The starting design is a nanobody that rests its three CDRs and part of its framework against strands and a neighbouring helical stretch of dihydroneopterin aldolase from Sphingomonas.

Starting nanobody: QLQLVESGGGLVQPGGSLRLSCEASGFIYDDSIDYWYRQAPGKQRELVAFITSVGYTFYADSVKGRFTISRDNAKNTVYLQMNSLRPEDTAIYYCAKQVRYDGITEVYWGKGTPVTVSS

Target: MAPITDRGGAHAELRITVRDLPVMADIGINPHEIGYRQPLIVSVTLGMDRVARDTIDATIDYRQVARAAEALGEQRIALIETFADRLAHACLALSGHAHWCEVTIDKPHALPAGIASITARYETADAAAGRTSAPGT

Residues are numbered sequentially along each chain, not by an antibody scheme. All structures and binding effects here are computed estimates that experiments would have to confirm.

On the charged side of the site, binder Asp31 forms a salt bridge with target Arg19. Binder Arg100 pairs with target Asp20 and Asp106, and binder Gln98 hydrogen-bonds to Asp106. On the nonpolar side, binder Ile33, Tyr35, Phe50, Tyr56 and Phe58 cover target Pro22, Met24, Pro39, Ile41 and Pro108. Each step edits the best design so far, called the parent.

Is there any binding benefit from valine in place of Ile33 together with arginine in place of Gln98? Yes, a predicted benefit, and this variant becomes the parent. In CDR1, the smaller valine still rests on target Ile41. In CDR3, a neutral hydrogen bond to target Asp106 gives way to salt bridges with Asp20 and Asp106. A positive charge between these carboxylates is a plausible source of the gain, although the step does not separate the edits.

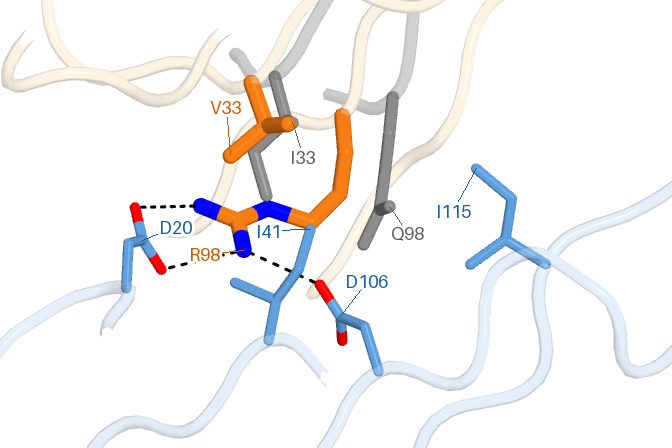
Arginine in place of Gln98 and valine in place of Ile33, with old side chains gray, new ones orange, and target Asp20, Ile41, Asp106 and Ile115 blue. Each close-up shows one of several predicted models, with close polar atoms joined by dashes; a bond that most other predictions lack is treated as absent in the text.

With asparagine in place of Arg98 and isoleucine in place of Arg100, does the nanobody bind more or less avidly? Far less avidly, the prediction suggests, so the parent stays. Both CDR3 arginines form salt bridges with target Asp20 and Asp106, and Arg100 also leans on target Thr104. The variant has no reliable placement, probably because neutral side chains leave the acidic patch without a countercharge.

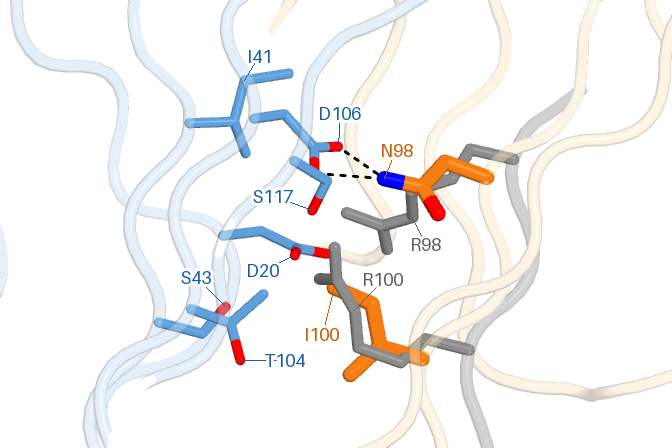
Asparagine in place of Arg98 and isoleucine in place of Arg100, near target Asp20, Thr104 and Asp106.

Does arginine in place of Tyr56, with serine in place of Arg98, reduce the binder's hold on the target? Yes, the predicted hold is greatly reduced. In the parent, Tyr56 of CDR2 lies on target Pro22 while Arg98 reaches the aspartates. Serine is short and uncharged, and a new arginine in another loop apparently cannot compensate. The variant's position is too uncertain to show which edit costs more.

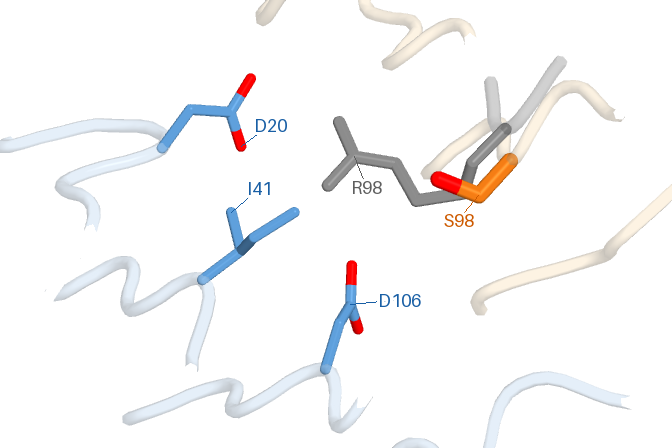
Serine in place of Arg98, with target Asp20, Ile41 and Asp106.

Is isoleucine in place of Phe58, with tyrosine in place of Arg98, likely to strengthen binding? No, it is predicted to weaken binding severely, and no clear binding mode emerges. The pair removes a CDR2 ring that covers target Met24 and Pro39, along with a charge that faces Asp20 and Asp106. Either loss could matter.

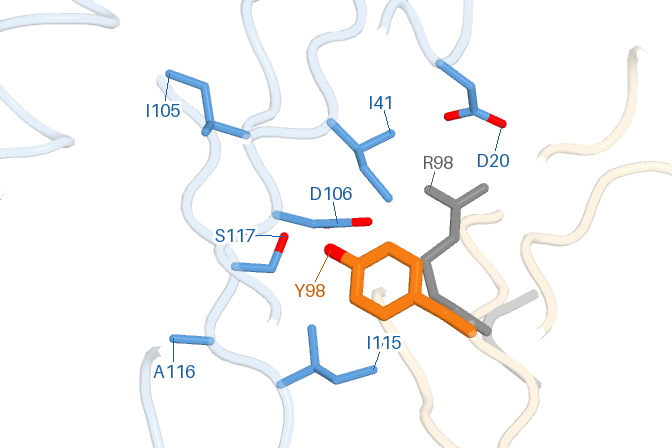
Tyrosine in place of Arg98, overlaid on the parent's pose, near target Asp20, Ile41 and Asp106.

How does valine in place of Phe50 compare with the parent? It is expected to underperform by a wide margin. The CDR2 phenylalanine lies across target Pro39 and Ile41, whereas the variant cannot be placed with confidence. Valine is also hydrophobic, so the likely lesson is that this surface needs the ring's reach and breadth as well.

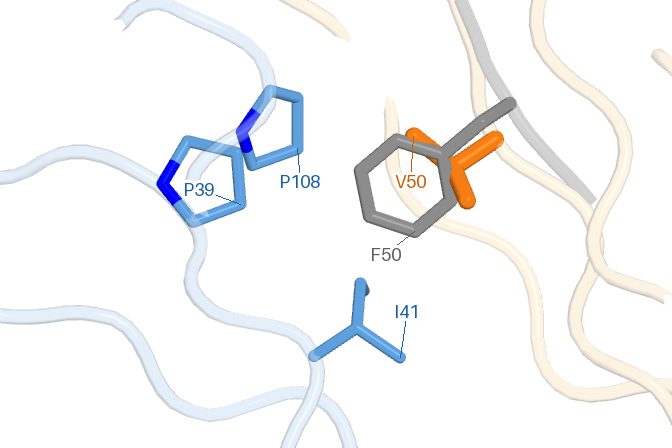
Valine in place of Phe50, with target Pro39, Ile41 and Pro108.

Does a variant with arginine in place of Val33 and glutamine in place of Arg98 gain or lose affinity? It loses a great deal of predicted affinity. The edits remove a nonpolar partner for target Ile41 and a charged partner for the aspartates, and no dependable pose remains. The starting design does sit on the target with Gln98, and it differs from this variant only at position 33. That implicates Arg33, perhaps because a long, charged side chain suits Ile41 poorly.

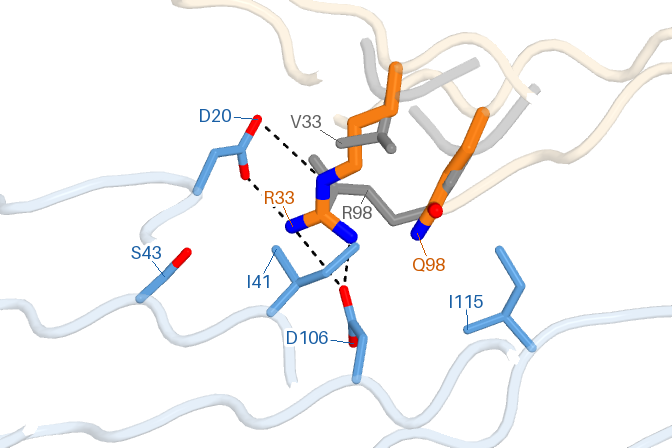
Arginine in place of Val33 and glutamine in place of Arg98, near target Asp20, Ile41 and Asp106.

Does any benefit come from tyrosine in place of Arg98 alone? None; it is a large predicted liability. With Phe58 intact, this edit is enough to leave the binder without a settled position. Tyrosine offers bulk and a hydrogen-bonding hydroxyl, but it lacks the charge needed for salt bridges with target Asp20 and Asp106.

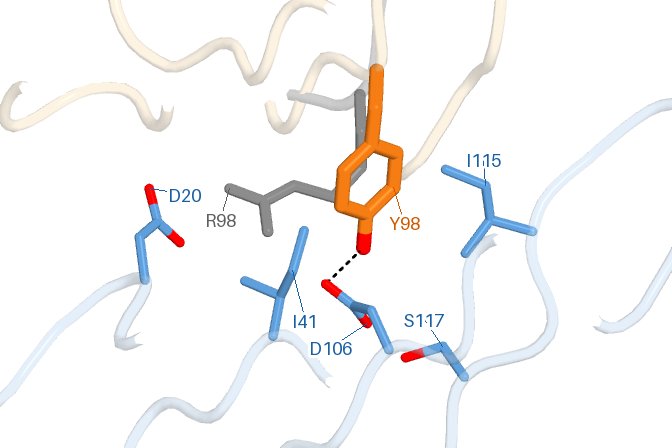
Tyrosine in place of Arg98, with target Asp20, Ile41, Asp106, Ile115 and Ser117.

With glutamate in place of Asp31, is binding more or less avid? Apparently neither; computed binding looks about the same, and the parent keeps Asp31. The longer CDR1 side chain preserves the salt bridge with target Arg19. It no longer sits close to the like charge of target Asp20, but it also gives up packing against Arg19, and these effects may cancel.

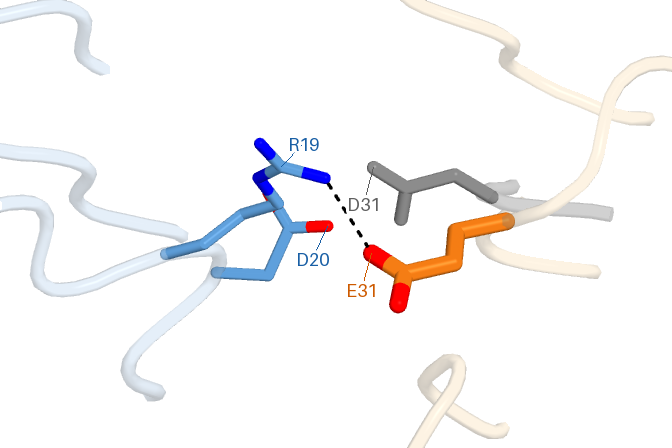
Glutamate in place of Asp31, beside target Arg19 and Asp20.

Does lysine in place of Thr52, with tryptophan in place of Tyr56, loosen the hold? Yes, the modelled hold is much weaker. In the parent's CDR2, Thr52 only grazes target Asp20 and Tyr56 rests on Pro22. Lysine might seem a natural partner for an aspartate, but both replacements are larger and could crowd the loop. Without a trustworthy pose, that remains a guess.

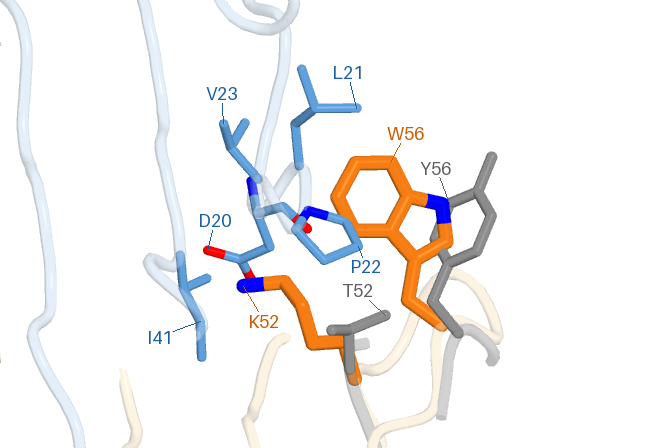
Lysine in place of Thr52 and tryptophan in place of Tyr56, overlaid on the parent's pose, near target Asp20, Pro22 and Ile41.

Is asparagine in place of Arg100 likely to strengthen binding? No, predicted binding falls sharply. The edit removes this residue's salt bridges with target Asp20 and Asp106, and the shorter side chain probably cannot reach target Thr104. The binder's placement becomes uncertain even with Arg98 present, suggesting that the acidic patch needs both arginines.

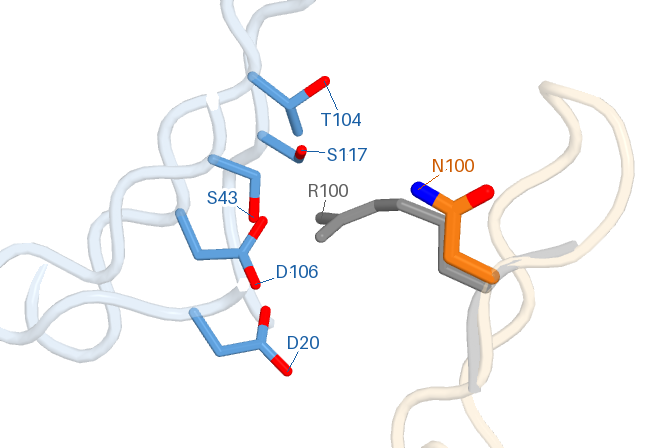
Asparagine in place of Arg100, near target Asp20, Thr104 and Asp106.

How does the binder fare with alanine in place of Val54 and tyrosine in place of Val107? It is predicted to outperform the parent, and both edits carry forward. Position 54 in CDR2 makes no lasting contact before or after. In CDR3, Tyr107 keeps valine's contact with target Ile115 and adds a hydrogen bond to Asp106. A ring tipped with a hydroxyl seems suited to this border between nonpolar and acidic surfaces, though alanine may contribute too.

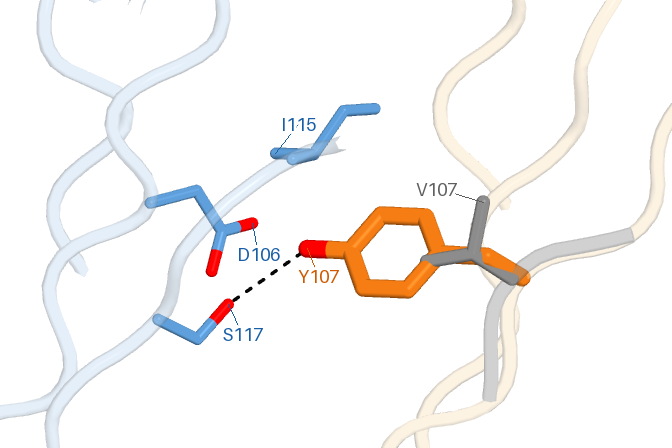
Tyrosine in place of Val107, with target Asp106, Ile115 and Ser117.

Is affinity gained or lost with glycine in place of Phe50? Predicted affinity is lost, and Phe50 stays. Glycine has no side chain to cover target Pro39 and Ile41. Its neighbours adjust: binder Leu47 meets Pro39, and Thr52 and Phe58 meet target Pro22. However, binder Tyr35 leaves Ile41 and Phe58 leaves target Met24, so the Phe50 ring appears to organize the packing around it.

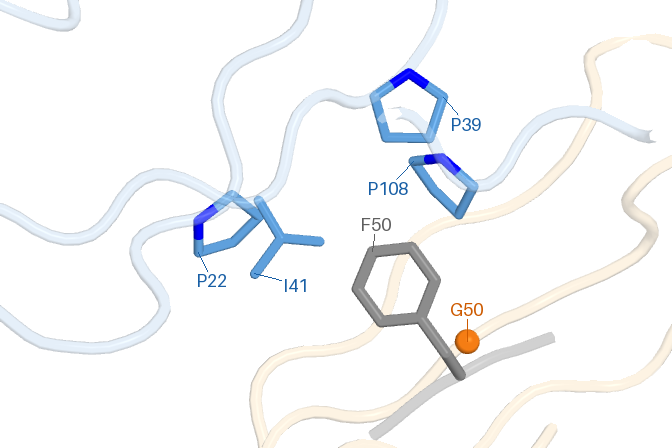
Glycine in place of Phe50, with target Pro22, Pro39, Ile41 and Pro108.

Is there a benefit from valine in place of Ala54 with threonine in place of Tyr107? None; the pair is a serious liability in the prediction. Threonine is probably too short to span target Ile115 and Asp106 as tyrosine does, and the variant finds no convincing pose. An earlier parent tolerates valine at both positions, so suspicion falls on threonine, which is as small as valine but more polar.

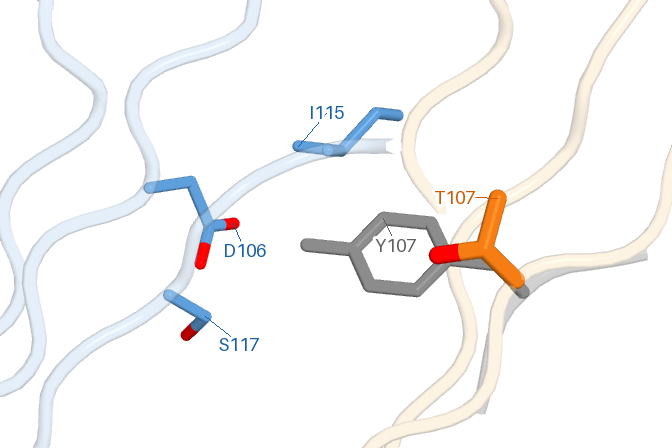
Threonine in place of Tyr107, with target Asp106, Ile115 and Ser117.

With tyrosine in place of Ser32, does the nanobody bind more or less avidly? More avidly, it seems from the prediction, and Tyr32 joins the parent. The CDR1 serine has no consistent contact, and tyrosine only brushes target Asp20, so local contacts do not explain the gain. Elsewhere, binder Tyr35, Tyr37 and Tyr107 leave target Ile115, while framework Tyr37 meets target Leu111 and Pro112 and framework Arg45 meets Pro112. The benefit may come indirectly from this altered fit.

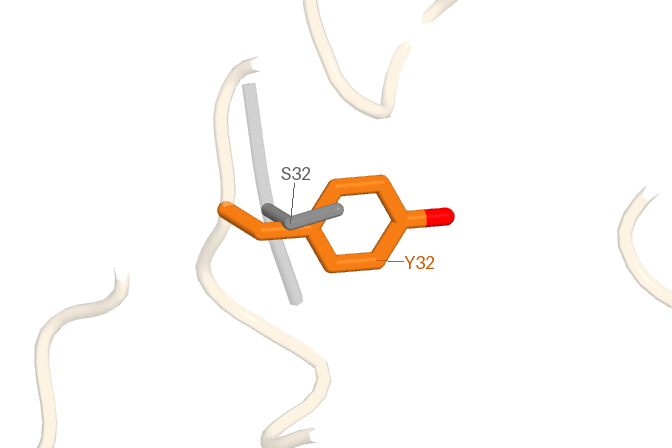
Tyrosine in place of Ser32, with no target residue near enough to be drawn.

Does valine in place of Tyr35, with leucine in place of Phe58, reduce the hold? Yes, the computed hold drops steeply, and the binding mode becomes unclear. In the parent, Tyr35 lies against target Pro108 and Phe58 against Met24 and Pro39. Aromatic faces often pack well on proline rings, and smaller aliphatic groups may cover them poorly, but the loss cannot be assigned to either edit alone.

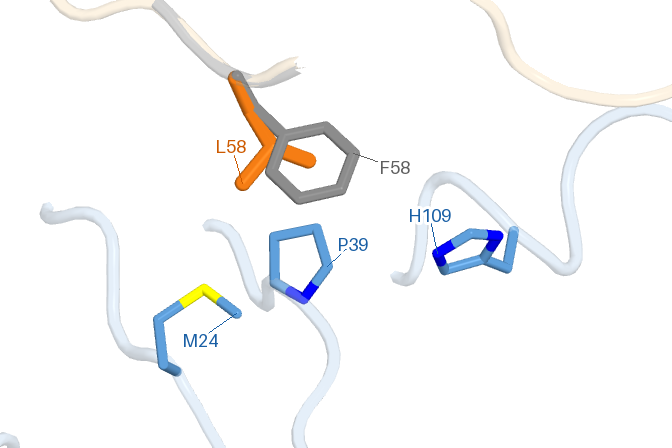
Leucine in place of Phe58, overlaid on the parent's pose, with target Met24, Pro39 and His109.

Is isoleucine in place of Val33, with valine in place of Tyr107, likely to strengthen binding? No, it is expected to weaken binding greatly. Isoleucine keeps target Ile41 and also touches Asp20. In this parent, Tyr107 rests on target Leu111 and Ala116 and hydrogen-bonds to Ser117, whereas valine touches Ile115 instead. Framework Tyr37 and Trp109 lose Leu111, and Tyr37 also loses Pro112. Poorer coverage of this helical stretch may explain why restoring these starting residues costs so much.

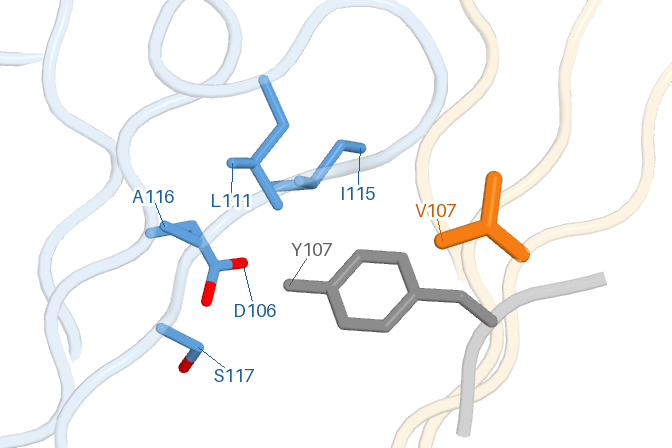
Valine in place of Tyr107, near target Leu111, Ile115, Ala116 and Ser117.

Does the binder gain or lose affinity with lysine in place of Arg98? It loses heavily in predicted affinity. Lysine keeps the positive charge, yet the variant cannot be reliably positioned. Arginine's broad, flat guanidinium group can donate hydrogen bonds in several directions, and it probably spans target Asp20 and Asp106 in a way that lysine's compact amino group cannot.

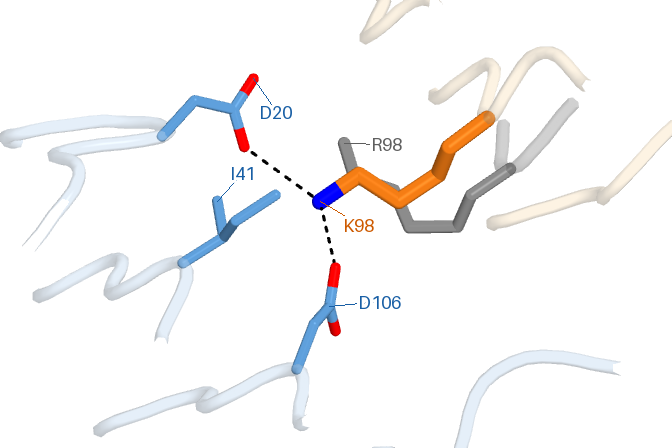
Lysine in place of Arg98, with target Asp20, Ile41 and Asp106.

Is there any binding benefit from asparagine in place of Tyr56? Yes, a predicted benefit, and the edit is kept. Asparagine still touches target Pro22. Binder Phe50 now reaches Pro22 as well, and binder Val33 and Thr52 settle against target Asp20. The smaller side chain may let its neighbours draw closer to the target.

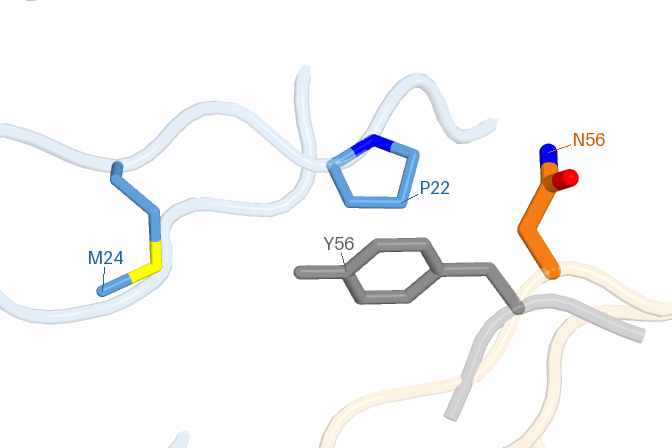
Asparagine in place of Tyr56, with target Pro22 and Met24.

This last variant is the best overall, with a confidently modelled interface and far better predicted binding than the starting design. It carries Tyr32, Val33, Ala54, Asn56, Arg98 and Tyr107.

Final nanobody: QLQLVESGGGLVQPGGSLRLSCEASGFIYDDYVDYWYRQAPGKQRELVAFITSAGNTFYADSVKGRFTISRDNAKNTVYLQMNSLRPEDTAIYYCAKRVRYDGITEYYWGKGTPVTVSS

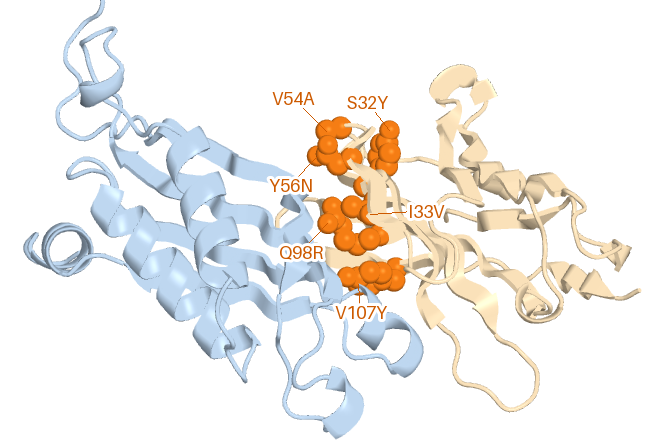
The whole final complex, with the target pale blue, the binder pale orange, and side chains that differ from the start as orange spheres.

Against this target, the predictions favor arginines at binder positions 98 and 100, facing target Asp20 and Asp106. At binder position 31, either acidic residue serves as a partner for target Arg19. They also favor keeping the rings of binder Tyr35, Phe50 and Phe58 over the nonpolar surface around target Met24, Pro39, Ile41 and Pro108, with the most direct evidence for Phe50. Binder Tyr107 and framework Tyr37, Arg45 and Trp109 extend that coverage to target Leu111, Pro112 and Ala116.

Around this core, the favored binder has a small hydrophobic residue at 33, a compact asparagine at 56, and a tyrosine at 32 whose role seems indirect. The predictions argue against neutralizing either CDR3 arginine, using lysine at 98, shrinking Phe50 or putting arginine at 33. On the weaker evidence of paired edits, they also discourage shortening Tyr107 or enlarging positions 52 and 56 together.